# Reading an antibody interface on a DNA repair methyltransferase

Our starting design is an antibody Fv modelled against methylated-DNA--[protein]-cysteine S-methyltransferase. Its light chain (LC) lies mainly along a target helix, while its heavy chain (HC) reaches neighbouring loops and the C-terminal helix. Every structure and change in binding here is computed, not measured.

Target: MANEIVYGFAETPFGTIIVARTIDGICDLQFLGWNRMEVIHELASHWGVYTPTTQNDLMADTVKRVIFDEYDHPLKLDLQGTDFQKKVWSELLKVKKGETLSYQELAERIDQPKAVRAVASAVAENRIAMLVPCHRIIHKDGTTGEYHWGRELKKQLLEWEKKTVDNA

Starting design: VH: EVQLVQSGAEVKKPGESLKISCKGSGYNFEFHGIGWVRQMPGKGLEWMGIIYPFFSYTRYSPSFQGQVTISADKSITTAYLQWSSLKASDTAMYYCARDKKKIRADYWGQGTLVTVSS VL: DIVMTQTPLSSPVTLGQPASISCRSSQSFDSDFTILLISWLQQRPGQPPRLLIYDASNRFSGVPDRFSGSGAGTDFTLKISRVEAEDVGVYYCMQDLNDRWTFGGGTKVEIK

Predicted complex (target, then binder):
Amino acid sequence: MANEIVYGFAETPFGTIIVARTIDGICDLQFLGWNRMEVIHELASHWGVYTPTTQNDLMADTVKRVIFDEYDHPLKLDLQGTDFQKKVWSELLKVKKGETLSYQELAERIDQPKAVRAVASAVAENRIAMLVPCHRIIHKDGTTGEYHWGRELKKQLLEWEKKTVDNA
Amino acid sequence: EVQLVQSGAEVKKPGESLKISCKGSGYNFEFHGIGWVRQMPGKGLEWMGIIYPFFSYTRYSPSFQGQVTISADKSITTAYLQWSSLKASDTAMYYCARDKKKIRADYWGQGTLVTVSS
Amino acid sequence: DIVMTQTPLSSPVTLGQPASISCRSSQSFDSDFTILLISWLQQRPGQPPRLLIYDASNRFSGVPDRFSGSGAGTDFTLKISRVEAEDVGVYYCMQDLNDRWTFGGGTKVEIK
């Protein structure tokens, strides 16, 4: 039997997301813009060695609620990448909602202070939006920088997270 | 205590506009959704749509998309349901309900009866 | 979209006896990777709906313990262990996937 991948869609205040998981956990989470078919095709190509299952929007909605609605439901992550990428992404997981780091600070935290470019590349290659919080990495001068799913979305997410923490 | 207080009953003619309201109190209005539900005489509950005021993010039932407008004014903690042109088939009771993050539709307004007849 | 189908449409019950209401979802709620987003509402005659049960089995504040919810997969049940006169009304199951609310058709509980 081939390994299975489950996918589904959820609606968020920031747009539609597609979520995918393997038996080992959430492996992909992407915001869909008006270019949604290209995102869907890329995801299908990337995970092409897996056998897709029936679409499961209940799974995607659960993930959405954990991220945006503060549901206390454990989610496992299936981080698939190089050892360096996983080291960067694992450190990203420690950056809490409402907090930010610079790319330099992230490089320092993984004991690779001279590898800032490689760290920035790994941050940009993250496939799991929000759960691996690459949006929380900004420039040293406080500017938001680029984001895989768009600079304006990154700004909106950071503003939302800050207001949510300040209002809690 | 959490309360949702709706505007009073309306008697209208076909073709007229209408805006009814749902005022929330006793909680942080901005961070919770307000859903709108129609109940035609002797019938069940029909979801019309929902708004999340923090984002001005609105979702509509396909049956009501383009038929009504849902909006909110955070400064007076009030959500609105609006028709530009009423039909006789819009005669119904209309409820608002709060959408708390972990507990959905937990508090309901008292309802607004809308009667549309010539 | 998810379709919620309730049975029975009407449940006449002798005072003090149990009542059971079923709700069937067109999609399965798998507990390992999903939250059971099933609620039960009560609408007494002339009143707005009120929440009884959320997340399939959790009683909302102020709801008597004679009301209980259960289920998994596609099949969910509301039980009233001992029906009282004040329990007359229509009961609706509800789910709220993707900020879209879907109601069952309702079940009328009445005293015979």
């Amino acid at each position: 039997m081939a390994n299975e991948i489950v996918y589904g869609f959820a609606e968020t205040p920031f747009g539609t997301i597609i979520v995918a998981r393997t038996i080992d956990g959430i492996c992909d989470l992407q915001f869909l813009g008006w270019n949604r078919m290209e995102v869907i095709h890329e995801l299908a190509s990337h995970w092409g060695v897996y056998t897709p299952t029936t679409q499961n929007d209940l799974m995607a909605d659960t993930v959405k609620r954990v991220i945006f609605d503060e549901y206390d439901h454990p989610l496992k992550l299936d981080l698939q990448g190089t050892d360096f990428q996983k080291k960067v992404w694992s450190e990203l997981l420690k950056v809490k909602k409402g907090e930010t780091l610079s790319y330099q600070e992230l490089a320092e935290r993984i004991d690779q202070p001279k590898a800032v470019r490689a760290v920035a590349s790994a941050v940009a290659e993250n496939r799991i939006a929000m759960l691996v919080p690459c949006h929380r990495i900004i420039h040293k001068d406080g500017t938001t920088g680029e984001y895989h799913w768009g600079r304006e979305l990154k700004k909106q997410l950071l503003e939302w997270e800050k207001k949510t923490v300040d209002n809690a | 205590e959490v309360q949702l207080v709706q505007s009073g009953a309306e008697v209208k003619k076909p073709g007229e506009s209408l805006k009814i309201s749902c005022k929330g109190s006793g909680y942080n209005f901005e961070f919770h959704g307000i859903g709108w539900v129609r109940q035609m005489p002797g019938k069940g509950l029909e979801w019309m749509g929902i708004i999340y005021p923090f984002f001005s993010y609105t979702r509509y039932s396909p049956s009501f998309q383009g038929q009504v407008t849902i909006s909110a004014d955070k400064s007076i903690t009030t959500a609105y349901l609006q028709w530009s042109s009423l039909k006789a088939s819009d005669t119904a009771m209309y409820y608002c309900a709060r959408d708390k993050k972990k507990i959905r539709a937990d508090y309901w307004g008292q309802g607004t009866l809308v009667t549309v007849s010539s | 979209d998810i379709v919620m189908t309730q049975t029975p449409l009407s449940s006449p019950v002798t005072l003090g006896q149990p009542a059971s209401i079923s709700c069937r979802s067109s999609q399965s709620f798998d507990s390992d990777f999903t939250i059971l987003l099933i609620s039960w509402l009560q609408q007494r005659p002339g009143q707005p709906p009120r929440l009884l049960i959320y997340d399939a089995s959790n009683r909302f504040s102020g709801v008597p313990d004679r009301f209980s919810g259960s289920g998994a997969g596609t099949d969910f049940t509301l039980k009233i262990s001992r029906v009282e006169a004040e329990d007359v009304g229509v009961y609706y199951c509800m789910q709220d996937l993707n900020d879209r609310w879907t109601f069952g058709g309702g079940t009328k509980v009445e005293i015979k």

Numbering runs sequentially along each chain. Binder residues are marked HC or LC, and unmarked residues are the target's.

HC Phe54, HC Phe55 and HC Tyr57 cover a patch around Pro13 and Trp160. The first LC binding loop rests on Leu58, Thr62, Tyr71 and His73. Salt bridges join HC Arg59 to Glu11, HC Arg104 to Asp69, LC Asp96 to Arg65 and LC Asp99 to Lys64.

## Mutant 1

What do HC Asn28→Thr, HC Arg59→His, HC Lys101→Arg and LC Leu97→Val do to predicted binding strength? It decreases. The original side chains hydrogen-bond to Asn167, pair with Glu11, and touch Asp69, Leu58 and Asp61. The mutant cannot be placed reliably, so we cannot tell which contacts survive.

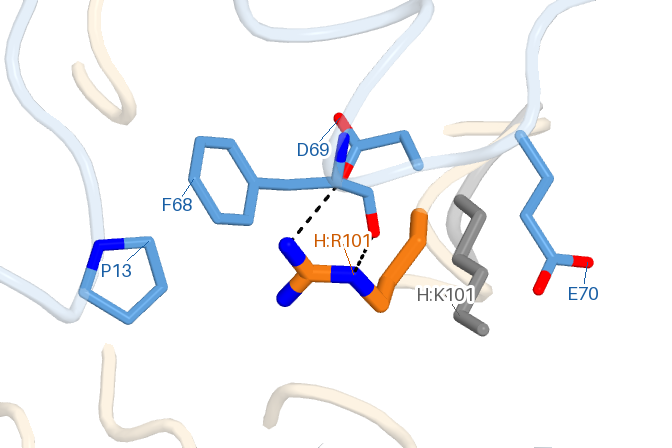
HC Lys101→Arg is shown with the old side chain gray, the new one orange, and target Phe68, Asp69 and Glu70 blue. Only one of the repeated predictions is pictured each time, with dashes for its possible hydrogen bonds; the text goes by what most predictions agree on, which may be fewer bonds.

## Mutant 2

Should we expect a better or worse binder from HC Tyr57→Arg, HC Arg59→Lys, LC Ile35→Val and LC Asp96→Gly? A worse one is predicted. Glycine cannot keep the salt bridge to Arg65, and the ring against Pro13 is gone, but without a dependable structure these are only possible causes.

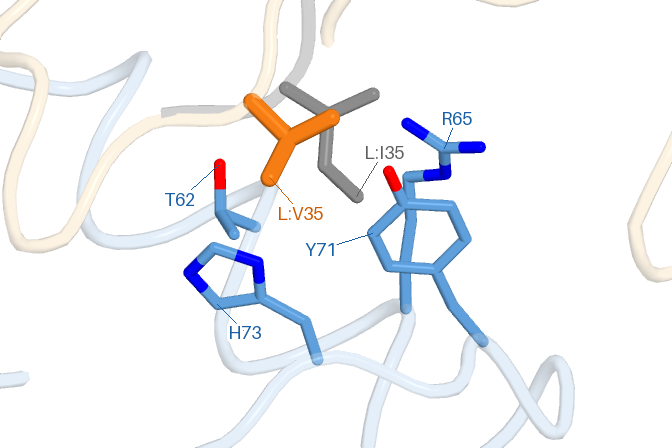
LC Ile35→Val appears beside target Thr62, Arg65, Tyr71 and His73.

## Mutant 3

With HC Phe31→Glu, HC Arg59→His, HC Arg104→Ser and LC Asp55→Gly, is modelled binding tightened or loosened? Loosened, by the look of the prediction. The mutant's position is uncertain, though it plausibly gives up packing on Asn167 and charge pairing with Glu11 and Asp69.

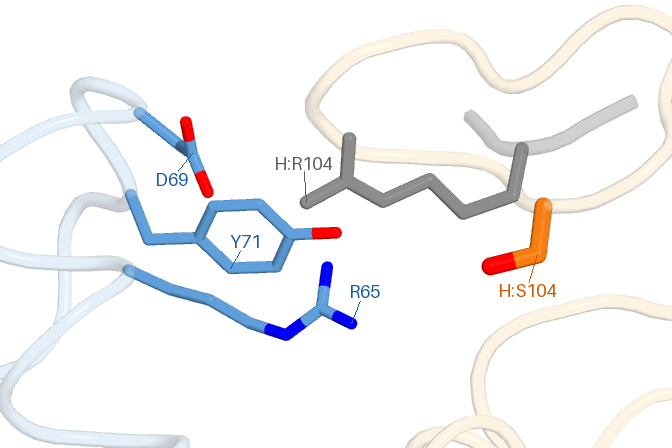
HC Arg104→Ser appears near target Arg65, Asp69 and Tyr71.

## Mutant 4

Does predicted binding get worse or better with HC Lys101→Gly alone? Worse, most likely. The lysine leans on Asp69, and glycine removes that side chain while freeing the backbone. No trustworthy structure shows whether either change matters.

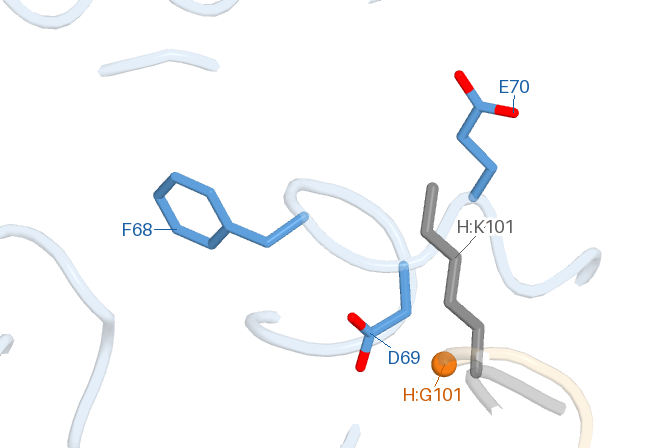
HC Lys101→Gly is drawn with target Phe68, Asp69 and Glu70.

## Mutant 5

How does HC Tyr57→Trp affect computed binding strength? It increases greatly, and this becomes the best design so far. Tyrosine rests on Thr12 and Pro13; tryptophan keeps both and also reaches Glu11. Its broader ring system probably buries more of this stretch of the target.

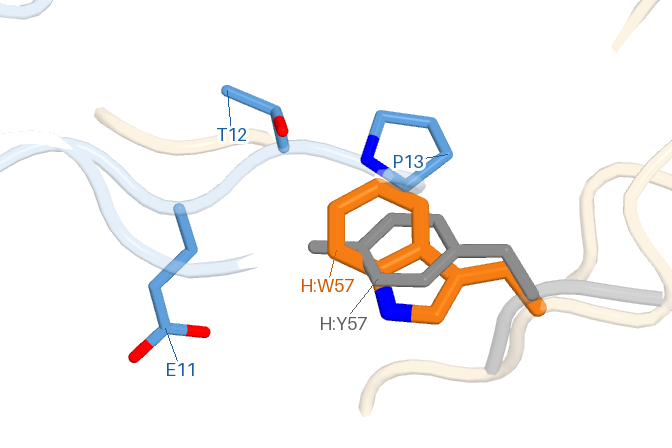
HC Tyr57→Trp faces target Glu11, Thr12 and Pro13.

## Mutant 6

Do HC Trp57→His, HC Arg59→His, LC Leu97→Val and LC Asn98→Met make a better or worse predicted binder? A far worse one. The large ring over Pro13 shrinks, and the amide that hydrogen-bonds to the Glu11 backbone disappears. Either could hurt, but the new contacts cannot be established.

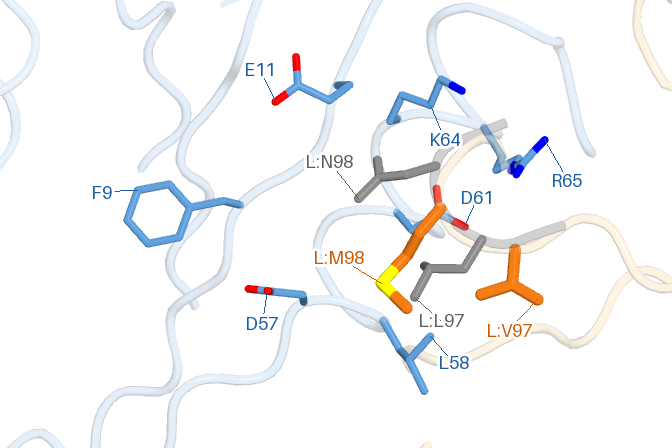
LC Asn98→Met and LC Leu97→Val appear with target Glu11, Leu58 and Asp61.

## Mutant 7

Does LC Ile35→Leu tighten or loosen modelled binding? Seemingly neither, so isoleucine stays. Both isomers sit against Thr62, Arg65, Tyr71 and His73 and make the same backbone hydrogen bond to Thr62. The site apparently accepts either branching pattern.

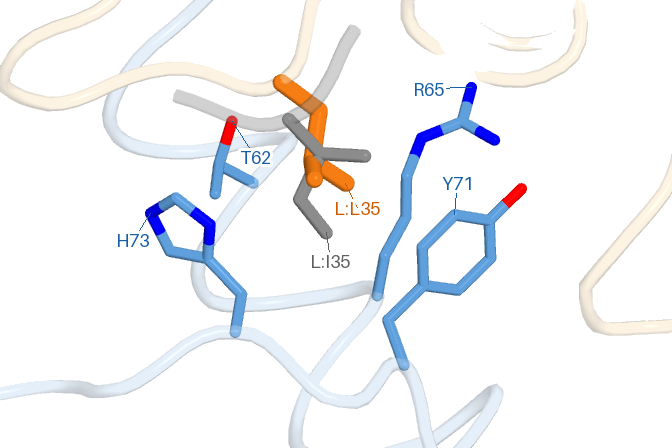
LC Ile35→Leu sits among target Thr62, Arg65, Tyr71 and His73.

## Mutant 8

Is binding expected to get worse or better with HC Lys102→Arg and LC Thr34→Val? Most likely neither, and the pair is not kept. At HC 102, hydrogen bonds to Glu70 and Tyr71 give way to packing on Tyr71, while the valine touches Met59 as well as Leu58. Gains and losses may cancel.

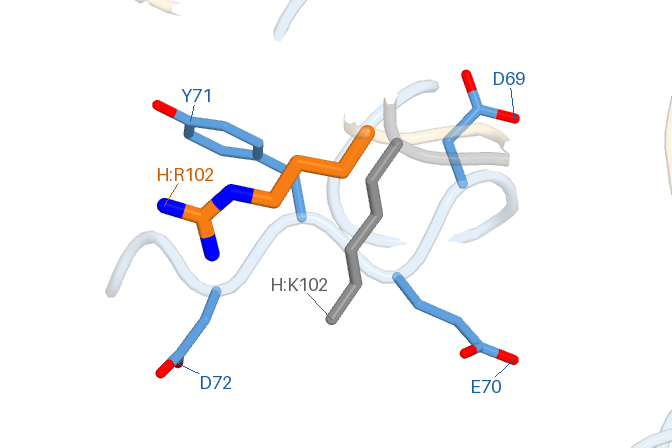
HC Lys102→Arg is shown alongside target Glu70 and Tyr71.

## Mutant 9

What is the impact of LC Asp32→Tyr and LC Asn98→Gln? Predicted binding strength is essentially unaffected, and neither is kept. Where aspartate grazes His73, tyrosine lies against Arg21 and Gly25. Glutamine loses the hydrogen bond to Glu11 but meets Leu58. Nearby contacts reshuffle too, without evident net benefit.

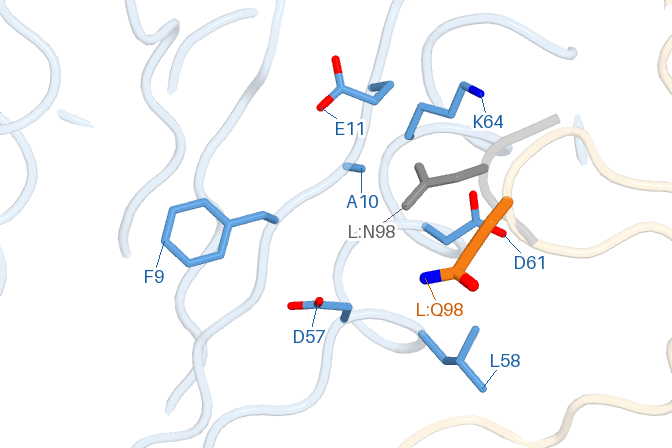
LC Asn98→Gln appears with target Glu11, Leu58 and Asp61.

## Mutant 10

Would you expect a better or worse binder from HC Arg104→Asp and LC Asp99→His? A worse binder is predicted. The HC substitution relieves a like-charge encounter with Arg65 but forfeits the Asp69 salt bridge, leaving no steady contact. Histidine trades the Lys64 salt bridge for a hydrogen bond and packing. Lost charge pairing is a likely cost.

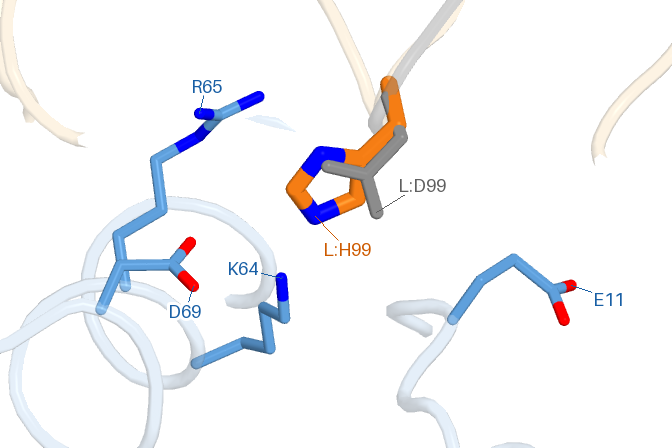
LC Asp99→His is drawn near target Lys64, Arg65 and Asp69.

## Mutant 11

With LC Thr34→Tyr and LC Asp99→Tyr, is computed binding tightened or loosened? Loosened, it appears. LC Tyr34 extends from Leu58 to Met59 and Thr62, and LC Tyr99 touches Glu11, Pro13 and Lys64. However, the Lys64 salt bridge goes and HC Trp57 loses Glu11, which may outweigh the added packing.

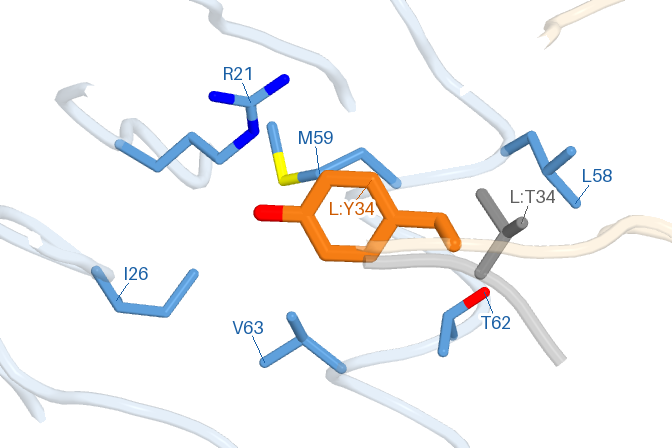
LC Thr34→Tyr lies beside target Leu58, Met59 and Thr62.

## Mutant 12

Does predicted binding get worse or better with HC Phe54→Tyr, LC Phe29→Met, LC Phe33→Trp and LC Leu37→Phe? Better, most likely, and all four carry forward.

The first two keep their partners: Trp160 and Lys163 for HC 54, Leu58 for LC 29. LC Trp33 retains Arg21 and exchanges Met59 for Gly25, Ile26, Leu75 and Lys76. LC Phe37 adds Tyr71 to its Arg65 contact, and LC Asp55 gains a hydrogen bond to Tyr71. Wider aromatic coverage may help, though no single substitution can claim the gain.

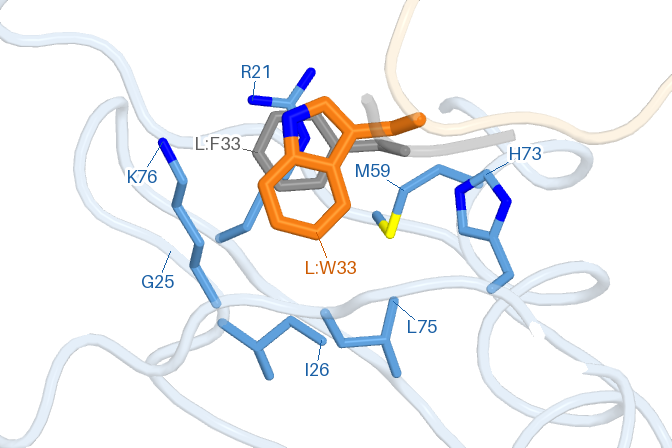
LC Phe33→Trp is shown with target Arg21, Ile26, Met59 and Leu75.

## Mutant 13

What does the reversal LC Met29→Phe do to modelled binding strength? It leaves it about the same, so methionine stays. Either side chain rests on Leu58, although here LC Trp33 loses Leu75. The preceding gain therefore probably comes from among the other three substitutions.

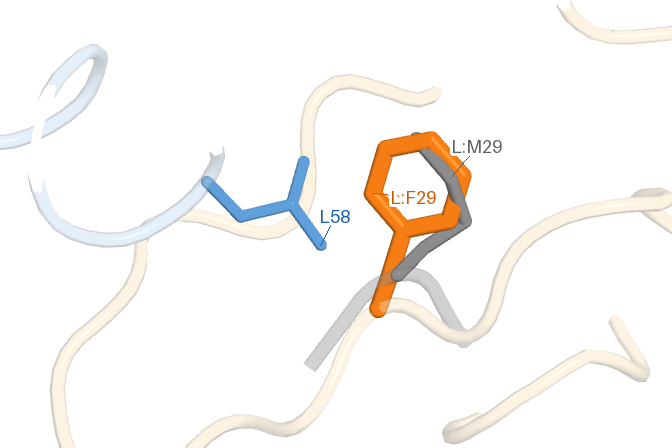
LC Met29→Phe faces target Leu58.

## Mutant 14

Does LC Asn98→Gln alone give a better or worse predicted binder? Neither; it stays comparable, and asparagine remains. The longer amide hydrogen-bonds to the backbones of Phe9 and Asp57 instead of Glu11, while its own backbone still holds Asp61. These polar arrangements seem interchangeable.

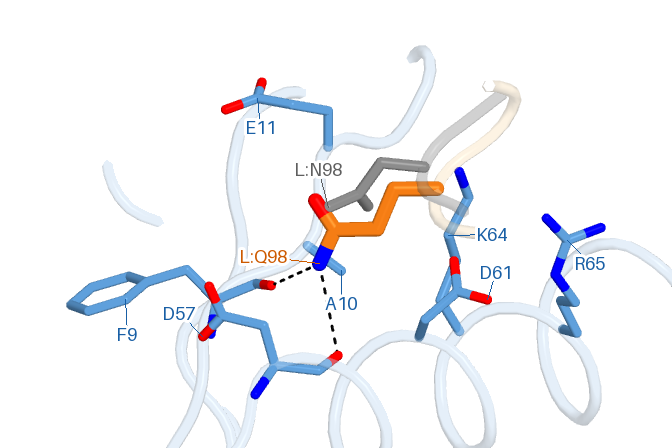
LC Asn98→Gln sits among target Phe9, Glu11, Asp57 and Asp61.

## Mutant 15

Do LC Ser28→Lys and LC Ile35→Lys tighten or loosen binding in the model? They loosen it sharply. LC 28 goes from brushing Leu58 to no lasting contact. LC Ile35 nestles against Thr62, Tyr71 and His73, whereas lysine only skims the first two and loses the backbone hydrogen bond. A charge probably suits this packing site poorly, though its effect is not isolated.

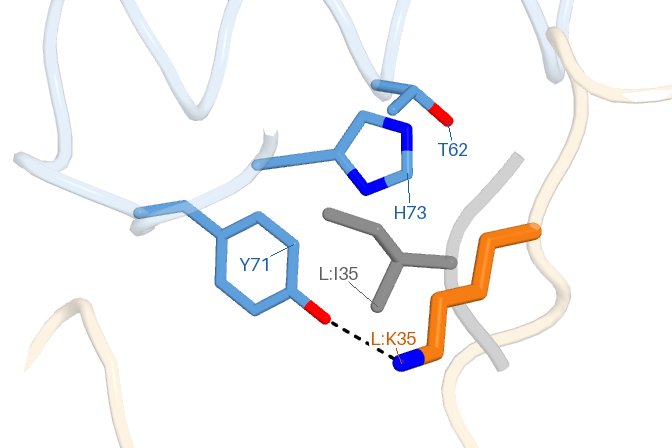
LC Ile35→Lys appears beside target Thr62, Tyr71 and His73.

## Mutant 16

Is computed binding worse or better with HC Lys101→Gly and LC Leu97→Phe? Better, most likely, making this the best design so far. Phenylalanine keeps Leu58 and Asp61 and adds Asp57, while glycine nearly lets go of Asp69. Elsewhere, LC Asp32 gains a salt bridge to Arg21, and LC Trp33 takes over Thr62 from LC Ile35.

Since the glycine alone fares worse in mutant 4, it is tempting to credit the phenylalanine. But the surrounding design differs, so the gain belongs to the pair.

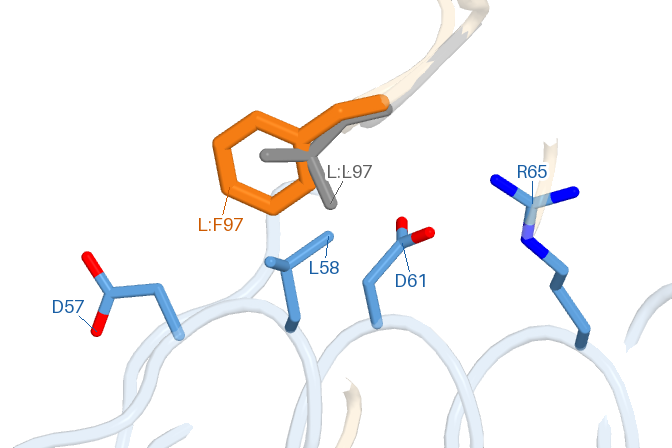
LC Leu97→Phe is drawn with target Asp57, Leu58 and Asp61.

## Mutant 17

How do HC Tyr54→Trp and LC Asn98→His affect predicted binding strength? It decreases greatly. Tryptophan still lies on Trp160 and Lys163, but histidine loses the hydrogen bonds to Glu11 and Asp61 and scarcely meets the target. LC Phe37 also slips off Tyr71. The lost hydrogen bonds are a plausible cause, although the bulkier HC ring may contribute.

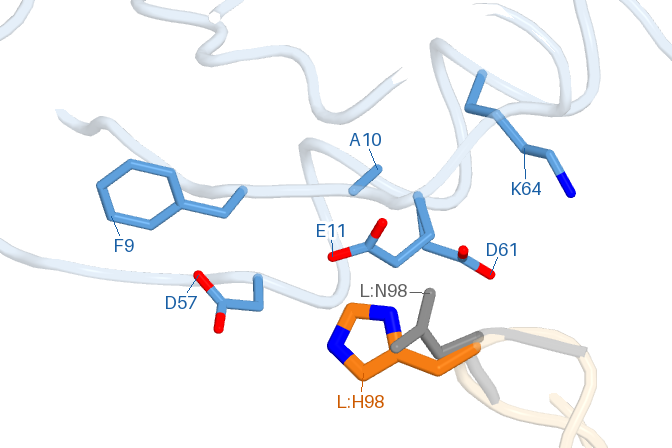
LC Asn98→His appears near target Phe9, Glu11, Asp57 and Asp61.

## The resulting design and what the target wants

The overall best is mutant 16, predicted to bind far better than the start, with a confidently modelled interface. It carries HC Phe54→Tyr, HC Tyr57→Trp, HC Lys101→Gly, LC Phe29→Met, LC Phe33→Trp, LC Leu37→Phe and LC Leu97→Phe.

Final design: VH: EVQLVQSGAEVKKPGESLKISCKGSGYNFEFHGIGWVRQMPGKGLEWMGIIYPYFSWTRYSPSFQGQVTISADKSITTAYLQWSSLKASDTAMYYCARDKGKIRADYWGQGTLVTVSS VL: DIVMTQTPLSSPVTLGQPASISCRSSQSMDSDWTILFISWLQQRPGQPPRLLIYDASNRFSGVPDRFSGSGAGTDFTLKISRVEAEDVGVYYCMQDFNDRWTFGGGTKVEIK

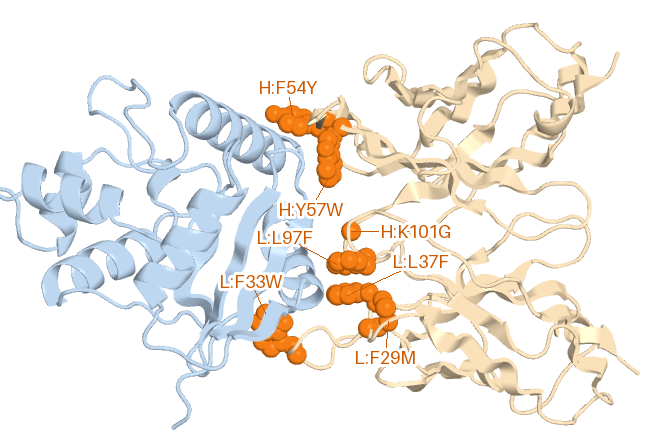
The whole final complex shows the target in pale blue, the binder in pale orange, and side chains that differ from the start as orange spheres.

The predictions favor broad aromatic side chains at particular sites. The clearest is tryptophan at HC 57, over Glu11, Thr12 and Pro13, beside the HC 54 and HC 55 rings on Trp160. Supported only in combination are LC Trp33 against Met59, Val63 and Leu75, LC Phe37 against Arg65 and Tyr71, and LC Phe97 on the helix around Leu58.

They also favor keeping isoleucine or leucine at LC 35, a hydrogen-bonding amide at LC 98, and opposite charges facing Lys64, Arg65 and Asp69, supplied by LC Asp99, LC Asp96 and HC Arg104. LC 29 accepts methionine or phenylalanine. On the evidence of combined substitutions, the things to avoid are lysine at LC 35, histidine or methionine at LC 98, histidine or arginine at HC 57, and extra packing bought at the price of those salt bridges.